# Sixteen Mutants of a Minibinder for a Bacteroidota Transposase

The target is an IS200/IS605 family transposase from Bacteroidota, possibly a single domain of it.

Target sequence: MANTYTSLVVQTVFAVKYRSSMLDKAWRQELFGVIGNLINETDCKTYIVNGVSDHVHCLFGFKPVHCLSDVMQSVKSKSSKWLNETSYLQTRFEWQNGFSAFSYSHGQVEKVYRYIKNQEAHHQSQTFINEYRYMLQKYKVEYDQNYLFHPPLEDIQV

Starting binder, 63 residues: SDLDRAMKIVAKAREIAKSPNVKLVGSDEKGVPIIVIFDASDETKKKVKEFLKKEGAKLIIIN

Every structure and every verdict on binding below was computed by a model; none was measured in a laboratory.

## 1. D28→P + I62→V

Our calculations indicated that D28→P + I62→V disfavored complex formation with the target. D28 sat on the binder's first strand and I62 on its third. The first mutation replaced an acidic side chain with a rigid ring; the second trimmed a greasy side chain slightly. Neither the reference nor the mutant had a dependable predicted interface, so no contact explains the result, and the two effects can't be separated. The starting design remained the reference.

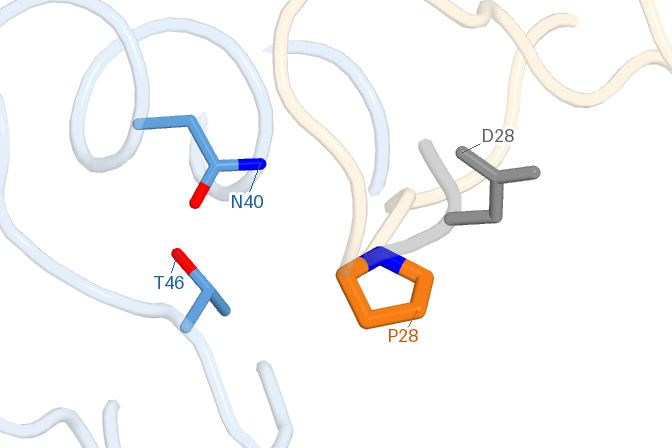
D28→P, with the old side chain in gray, the new one in orange and target residues N40 and T46 in blue; the old binder is laid onto the new pose. Each close-up shows one of several predicted models, with close polar atoms joined by dashes; only those that persist from model to model count as bonds in the text.

## 2. D2→R + S27→D

The predicted affinity conferred by D2→R + S27→D trailed that of the reference. D2, near the start of the binder's first helix, went from negative to positive, while S27, on the first strand, went from neutral to negative. With no reliable placement on the target before or after, the model offered no contacts to account for the drop. The reference was unchanged.

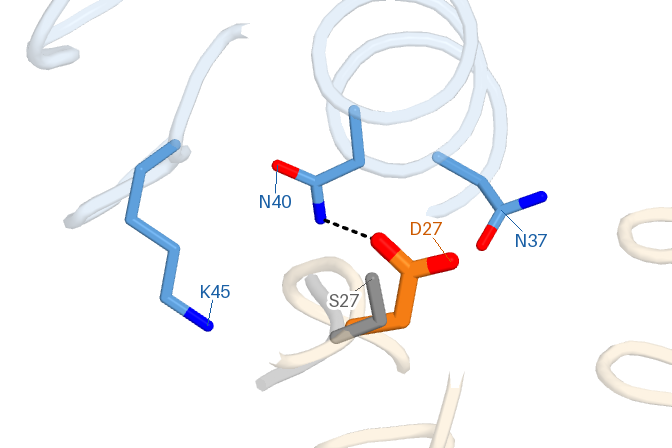
S27→D near target residues N37, N40 and K45, with the old binder laid onto the new pose.

## 3. S27→V

Against the reference, S27→V was predicted to leave a poorer binder. This mutant changed position 27 alone, exchanging a small hydroxyl-bearing side chain for a bulkier, purely greasy one. The loss of polarity, the added bulk, or both may have counted against it, but the interface was still unresolved and no contact could confirm that. The mutation was not carried forward.

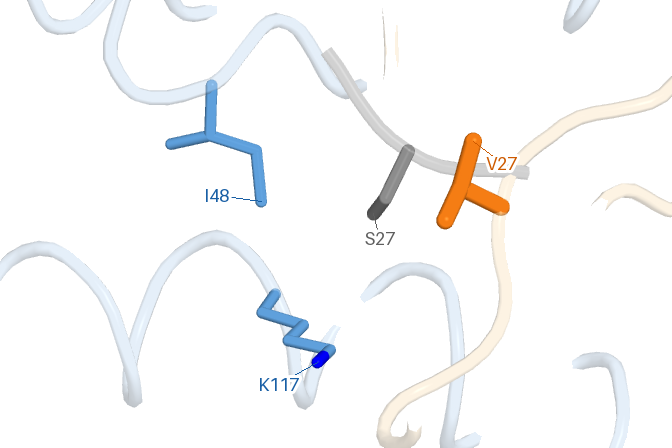
S27→V near target residues I48 and K117.

## 4. D2→Q

D2→Q was predicted to render the binder neither more nor less potent at binding the target. Glutamine is polar like aspartate but carries no charge, and is slightly longer. The result suggests that the negative charge at position 2 was not essential in this reference, though neither model placed the residue confidently against the target. With no gain, the starting design stayed as the reference.

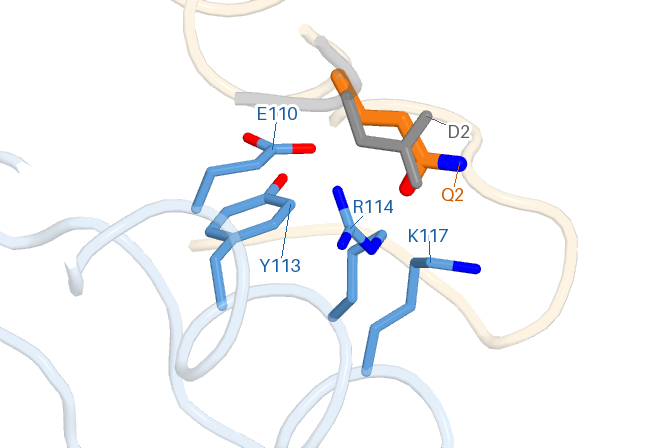
D2→Q near target residues E110, Y113, R114 and K117.

## 5. D2→K

For the binder in complex with the target, D2→K was predicted to be an affinity-reducing change. Lysine reversed the charge at position 2, where glutamine had merely removed it. Taken together, the two mutants hint that a positive charge suits this spot less well than a negative or neutral one. That remains an inference, because no trustworthy contacts were available for either side chain. The reference stood.

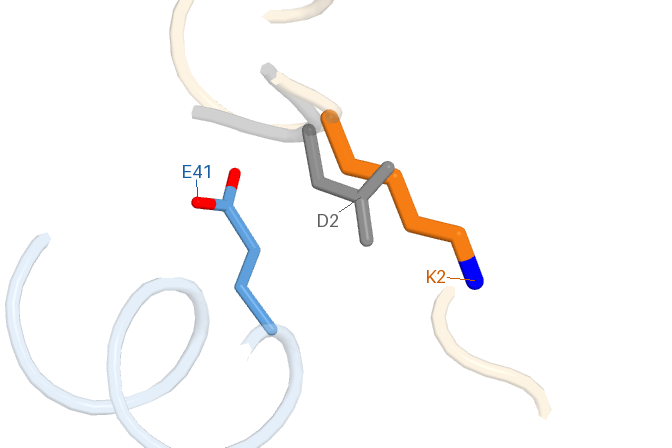
D2→K near target residue E41, with the old binder laid onto the new pose.

## 6. L3→N

Our calculations indicated that L3→N disfavored complex formation with the target. L3 is the next residue along the first helix, and the mutation turned a greasy side chain into a polar one. A preference for a hydrophobic residue here would fit the outcome, but the predicted interface was too uncertain to show what leucine had been touching. The mutant was set aside.

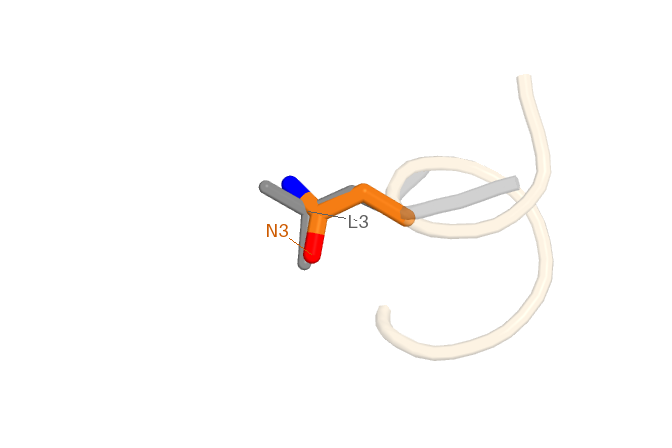
L3→N, with the old binder laid onto the new pose and no target residue close enough to be drawn.

## 7. K23→S

The predicted affinity conferred by K23→S far exceeded that of the reference. Position 23 lies on the binder's first strand. The lysine had no confidently placed contact, whereas the new serine formed a hydrogen bond to the backbone of the target's N37, on a helix. A short, neutral, polar side chain may fit beside that helix more easily than a long, charged one. The mutant became the new reference, now with a confident predicted interface.

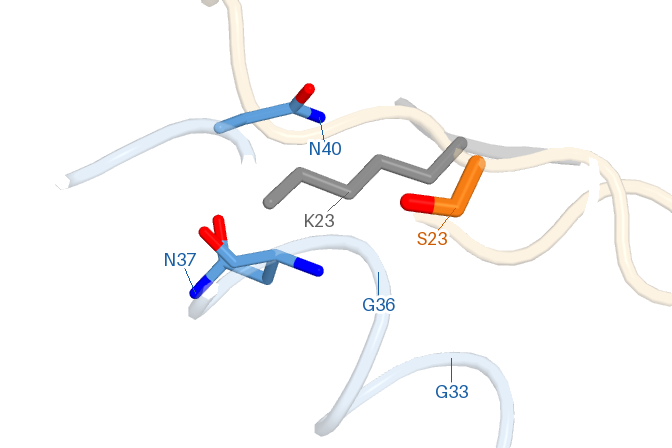
K23→S near target residues G33, G36, N37 and N40, with the old binder laid onto the new pose.

## 8. D2→V + F38→H

Against the reference, D2→V + F38→H was predicted to leave a much poorer binder. In the reference, D2 made a salt bridge with the target's K117 and packed against Y113, despite sitting close to the like-charged E110. Valine kept only the backbone hydrogen bond to E110. F38, on the second strand, had packed against G33, V34 and N37; histidine made just a slight contact with N37. New contacts from L3 to V109 and E110 did not make up the difference. Lost charge pairing and lost greasy packing are both plausible causes, and this pair can't divide the blame. The K23→S design remained the reference.

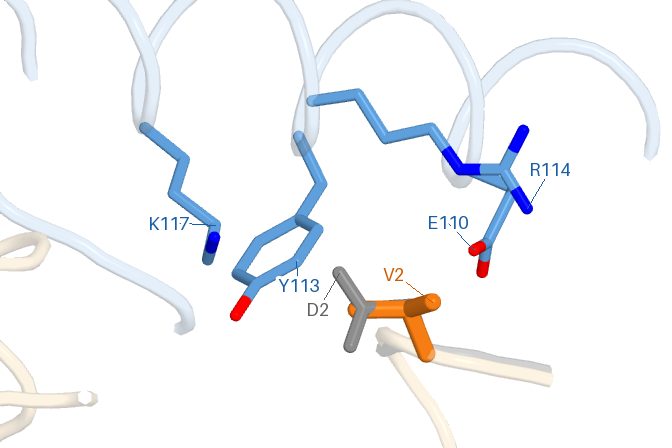
D2→V near target residues E110, Y113, R114 and K117.

## 9. P20→N + V25→A

P20→N + V25→A was predicted to render the binder more potent at binding the target. P20 sat in a loop, lightly touching N40; asparagine lightly touched both N37 and N40. On the first strand, V25 had packed against Q29 and F32, while the smaller alanine kept only F32. Elsewhere, S23 gained a hydrogen bond to the backbone of G33 and packing against G36, and the backbone of G26 paired with that of V49. Less bulk at position 25 may have let the strand settle closer, though the two mutations were not tested apart. Both were carried forward in the new reference.

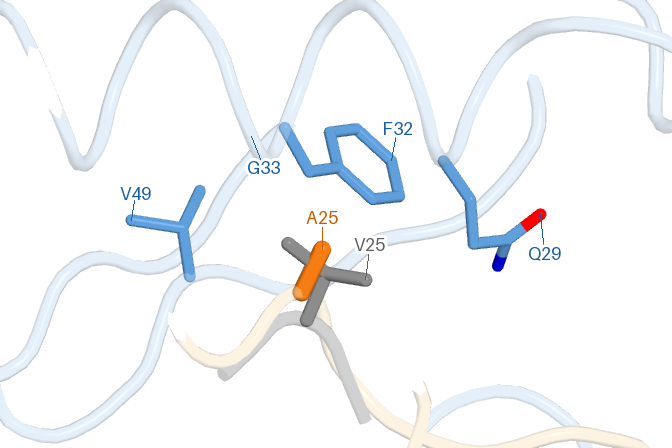
V25→A near target residues Q29, F32, G33 and V49.

## 10. L52→A + I62→Y

For the binder in complex with the target, L52→A + I62→Y was predicted to be an affinity-enhancing change. L52, on the second helix, had no steady contact with the target, and neither did its alanine replacement. On the third strand, both I62 and Y62 packed against E30. Around them, S27 gained a hydrogen bond to N50 but lost packing against K117, and F38 traded N37 for E30. Tyrosine's larger, partly polar surface may suit E30 better, but the pair leaves each contribution open. Both mutations joined the reference.

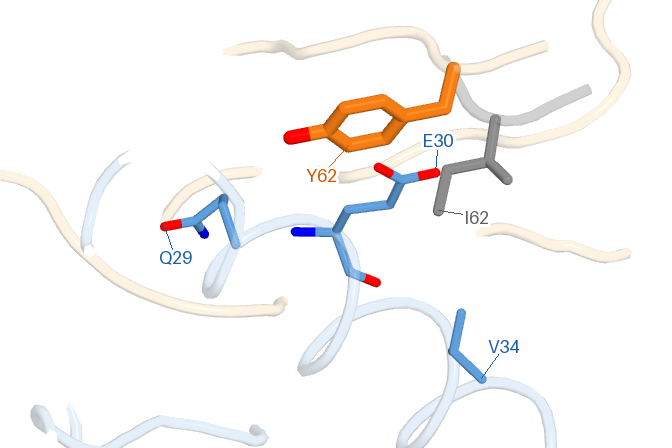
I62→Y near target residues Q29, E30 and V34.

## 11. G26→A

Our calculations indicated that G26→A strongly disfavored complex formation with the target. G26, on the first strand, had shared a backbone-to-backbone hydrogen bond with the target's V49. With alanine, no confident interface remained. The mutation added only a methyl group, so there may be no room for a side chain where the two backbones meet. Glycine was kept.

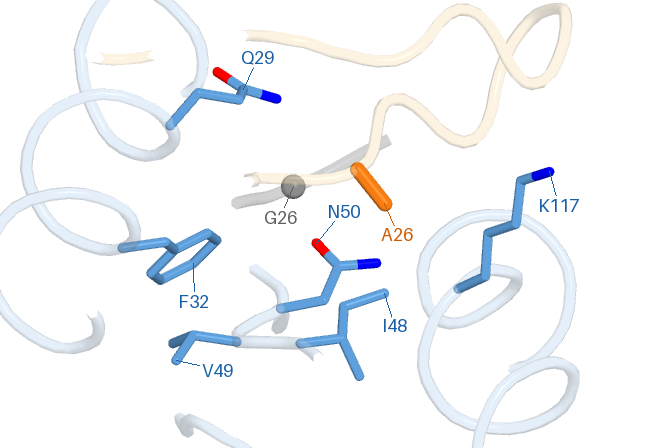
G26→A near target residues Q29, F32, I48, V49, N50 and K117.

## 12. M7→L + Y62→F

The predicted affinity conferred by M7→L + Y62→F trailed far behind that of the reference. M7, on the first helix, packed against the target's Y47, and so did leucine. Y62 packed against E30, and so did phenylalanine, which lacks tyrosine's hydroxyl. The listed contacts therefore don't explain so large a drop, and nothing here shows which mutation caused it. The reference kept M7 and Y62.

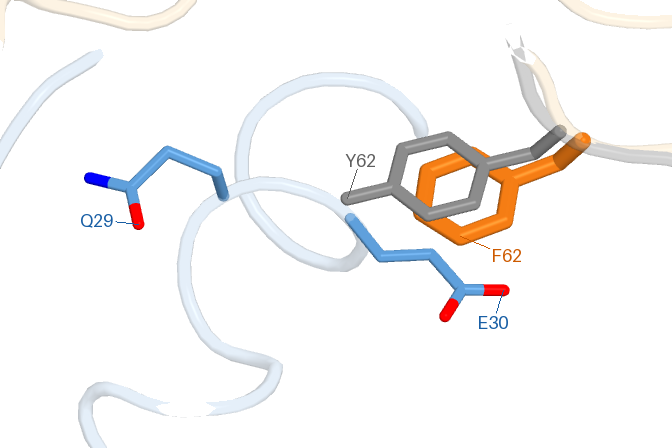
Y62→F near target residues Q29 and E30.

## 13. S23→N + S27→W

Against the reference, S23→N + S27→W was predicted to leave a much poorer binder. S23 had packed against G36, and S27 had hydrogen-bonded to N50 and to the backbone of K117. Neither replacement had a confident contact. Both were larger than serine, tryptophan dramatically so, and crowding is a reasonable suspicion, though the share of each is unknown. Both serines stayed.

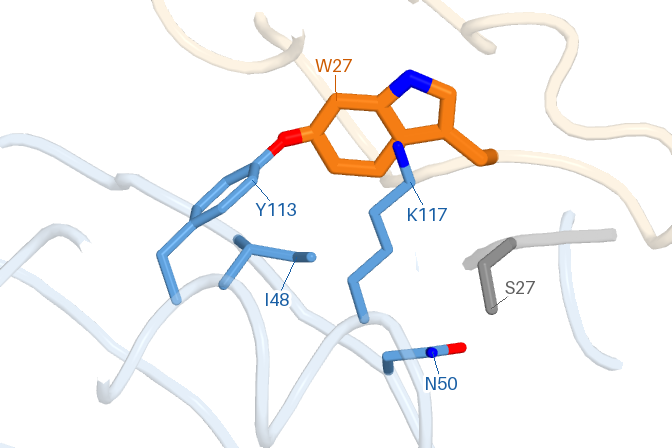
S27→W near target residues I48, N50, Y113 and K117.

## 14. L24→I + S27→A

L24→I + S27→A was predicted to render the binder neither more nor less potent at binding the target. Isoleucine kept L24's packing against I48 and its backbone hydrogen bond with V49, but lost contact with Y113. Alanine gave up both of serine's hydrogen bonds and packed against K117 instead, where P33 also gained a contact. Small size at position 27 may thus matter more than the hydroxyl, unless the two mutations offset each other. The reference did not change.

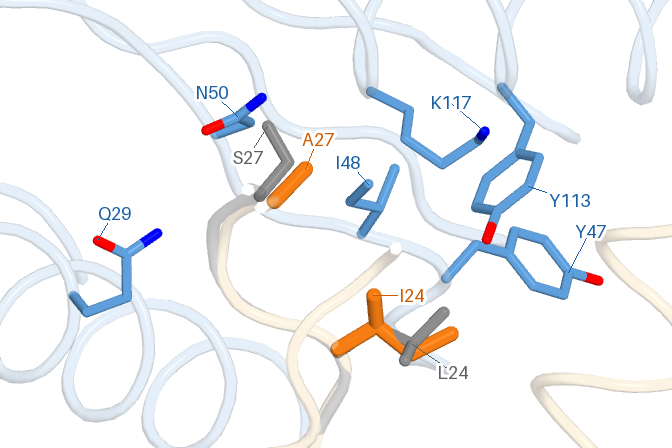
L24→I + S27→A near target residues Q29, Y47, I48, N50, Y113 and K117.

## 15. S27→T + G31→A

For the binder in complex with the target, S27→T + G31→A was predicted to be a strongly affinity-reducing change. Threonine retained a hydroxyl but added a methyl group, and the hydrogen bonds to N50 and K117 were no longer confidently seen. G31, on the second strand, had only grazed K117 and N118; alanine there had no dependable contact. Extra bulk at either position could be responsible. Neither mutation was kept.

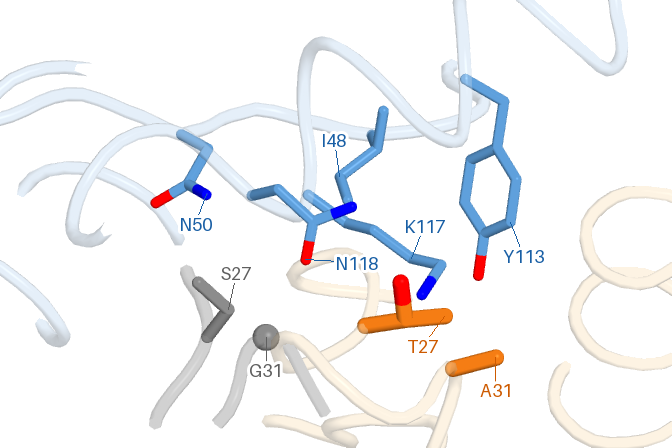
S27→T + G31→A near target residues I48, N50, Y113, K117 and N118, with the mutant laid onto the earlier design's pose.

## 16. L3→R

Our calculations indicated that L3→R strongly disfavored complex formation with the target. L3 had packed against Y47 and Y113, with its backbone hydrogen-bonded to E110. Arginine had no confident contact. A long, charged side chain is probably a poor substitute for leucine between two aromatic rings, which also fits the earlier result with asparagine. L3 was retained.

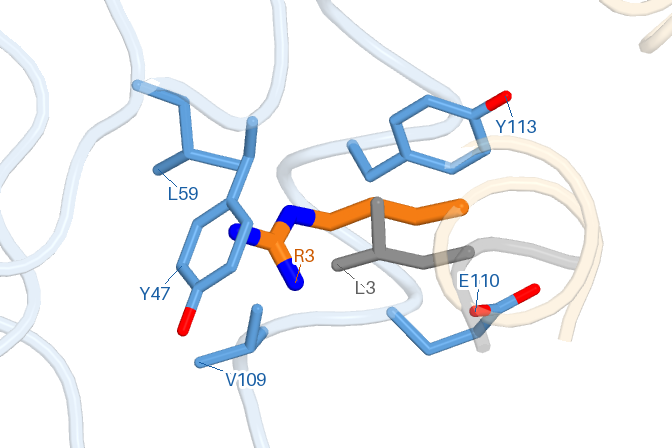
L3→R near target residues Y47, L59, V109, E110 and Y113, with the mutant laid onto the earlier design's pose.

## What this target wants from a binder

The best design overall was the reference from the tenth mutant, combining P20→N, K23→S, V25→A, L52→A and I62→Y.

Final binder: SDLDRAMKIVAKAREIAKSNNVSLAGSDEKGVPIIVIFDASDETKKKVKEFAKKEGAKLIIYN

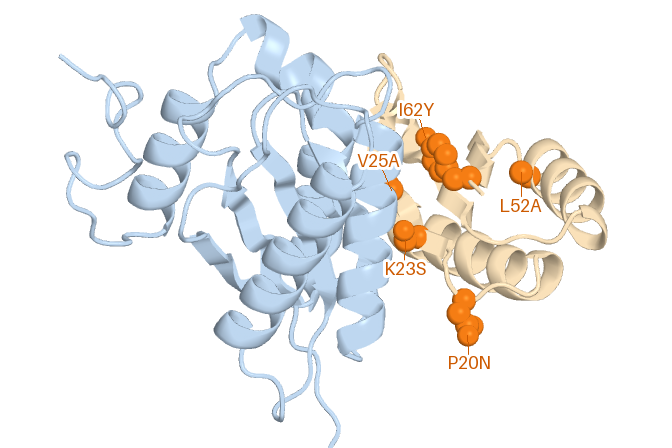
The whole final complex, with the target in pale blue, the binder in pale orange and the side chains that differ from the start shown as orange spheres.

The predictions favor a first strand with small side chains lying along the target. Serine at 23 has the clearest support, having been tested alone against lysine. Glycine at 26 also looks important, since even alanine was heavily penalized. Position 27 seems to want something small: serine did well, alanine was tolerated alongside L24→I, and valine was worse. Threonine and tryptophan also fared badly, but each came with a second mutation. Alanine at 25 is promising, though it was tested only together with P20→N. At 24, a greasy residue facing I48 fits the modelled contacts.

On the first helix, position 3 calls for a hydrophobic side chain to meet Y47 and Y113; both polar replacements were predicted to be worse. At position 2, aspartate can pair with positively charged K117 or R114, and positive replacements are best avoided. Glutamine was neutral there, but only before the interface was resolved.

Around E30, G33 and V34, an aromatic residue at 38 and tyrosine at 62 match the favored model, although neither was tested alone. Above all, the predictions advise against bulk on the first strand and charge at position 3.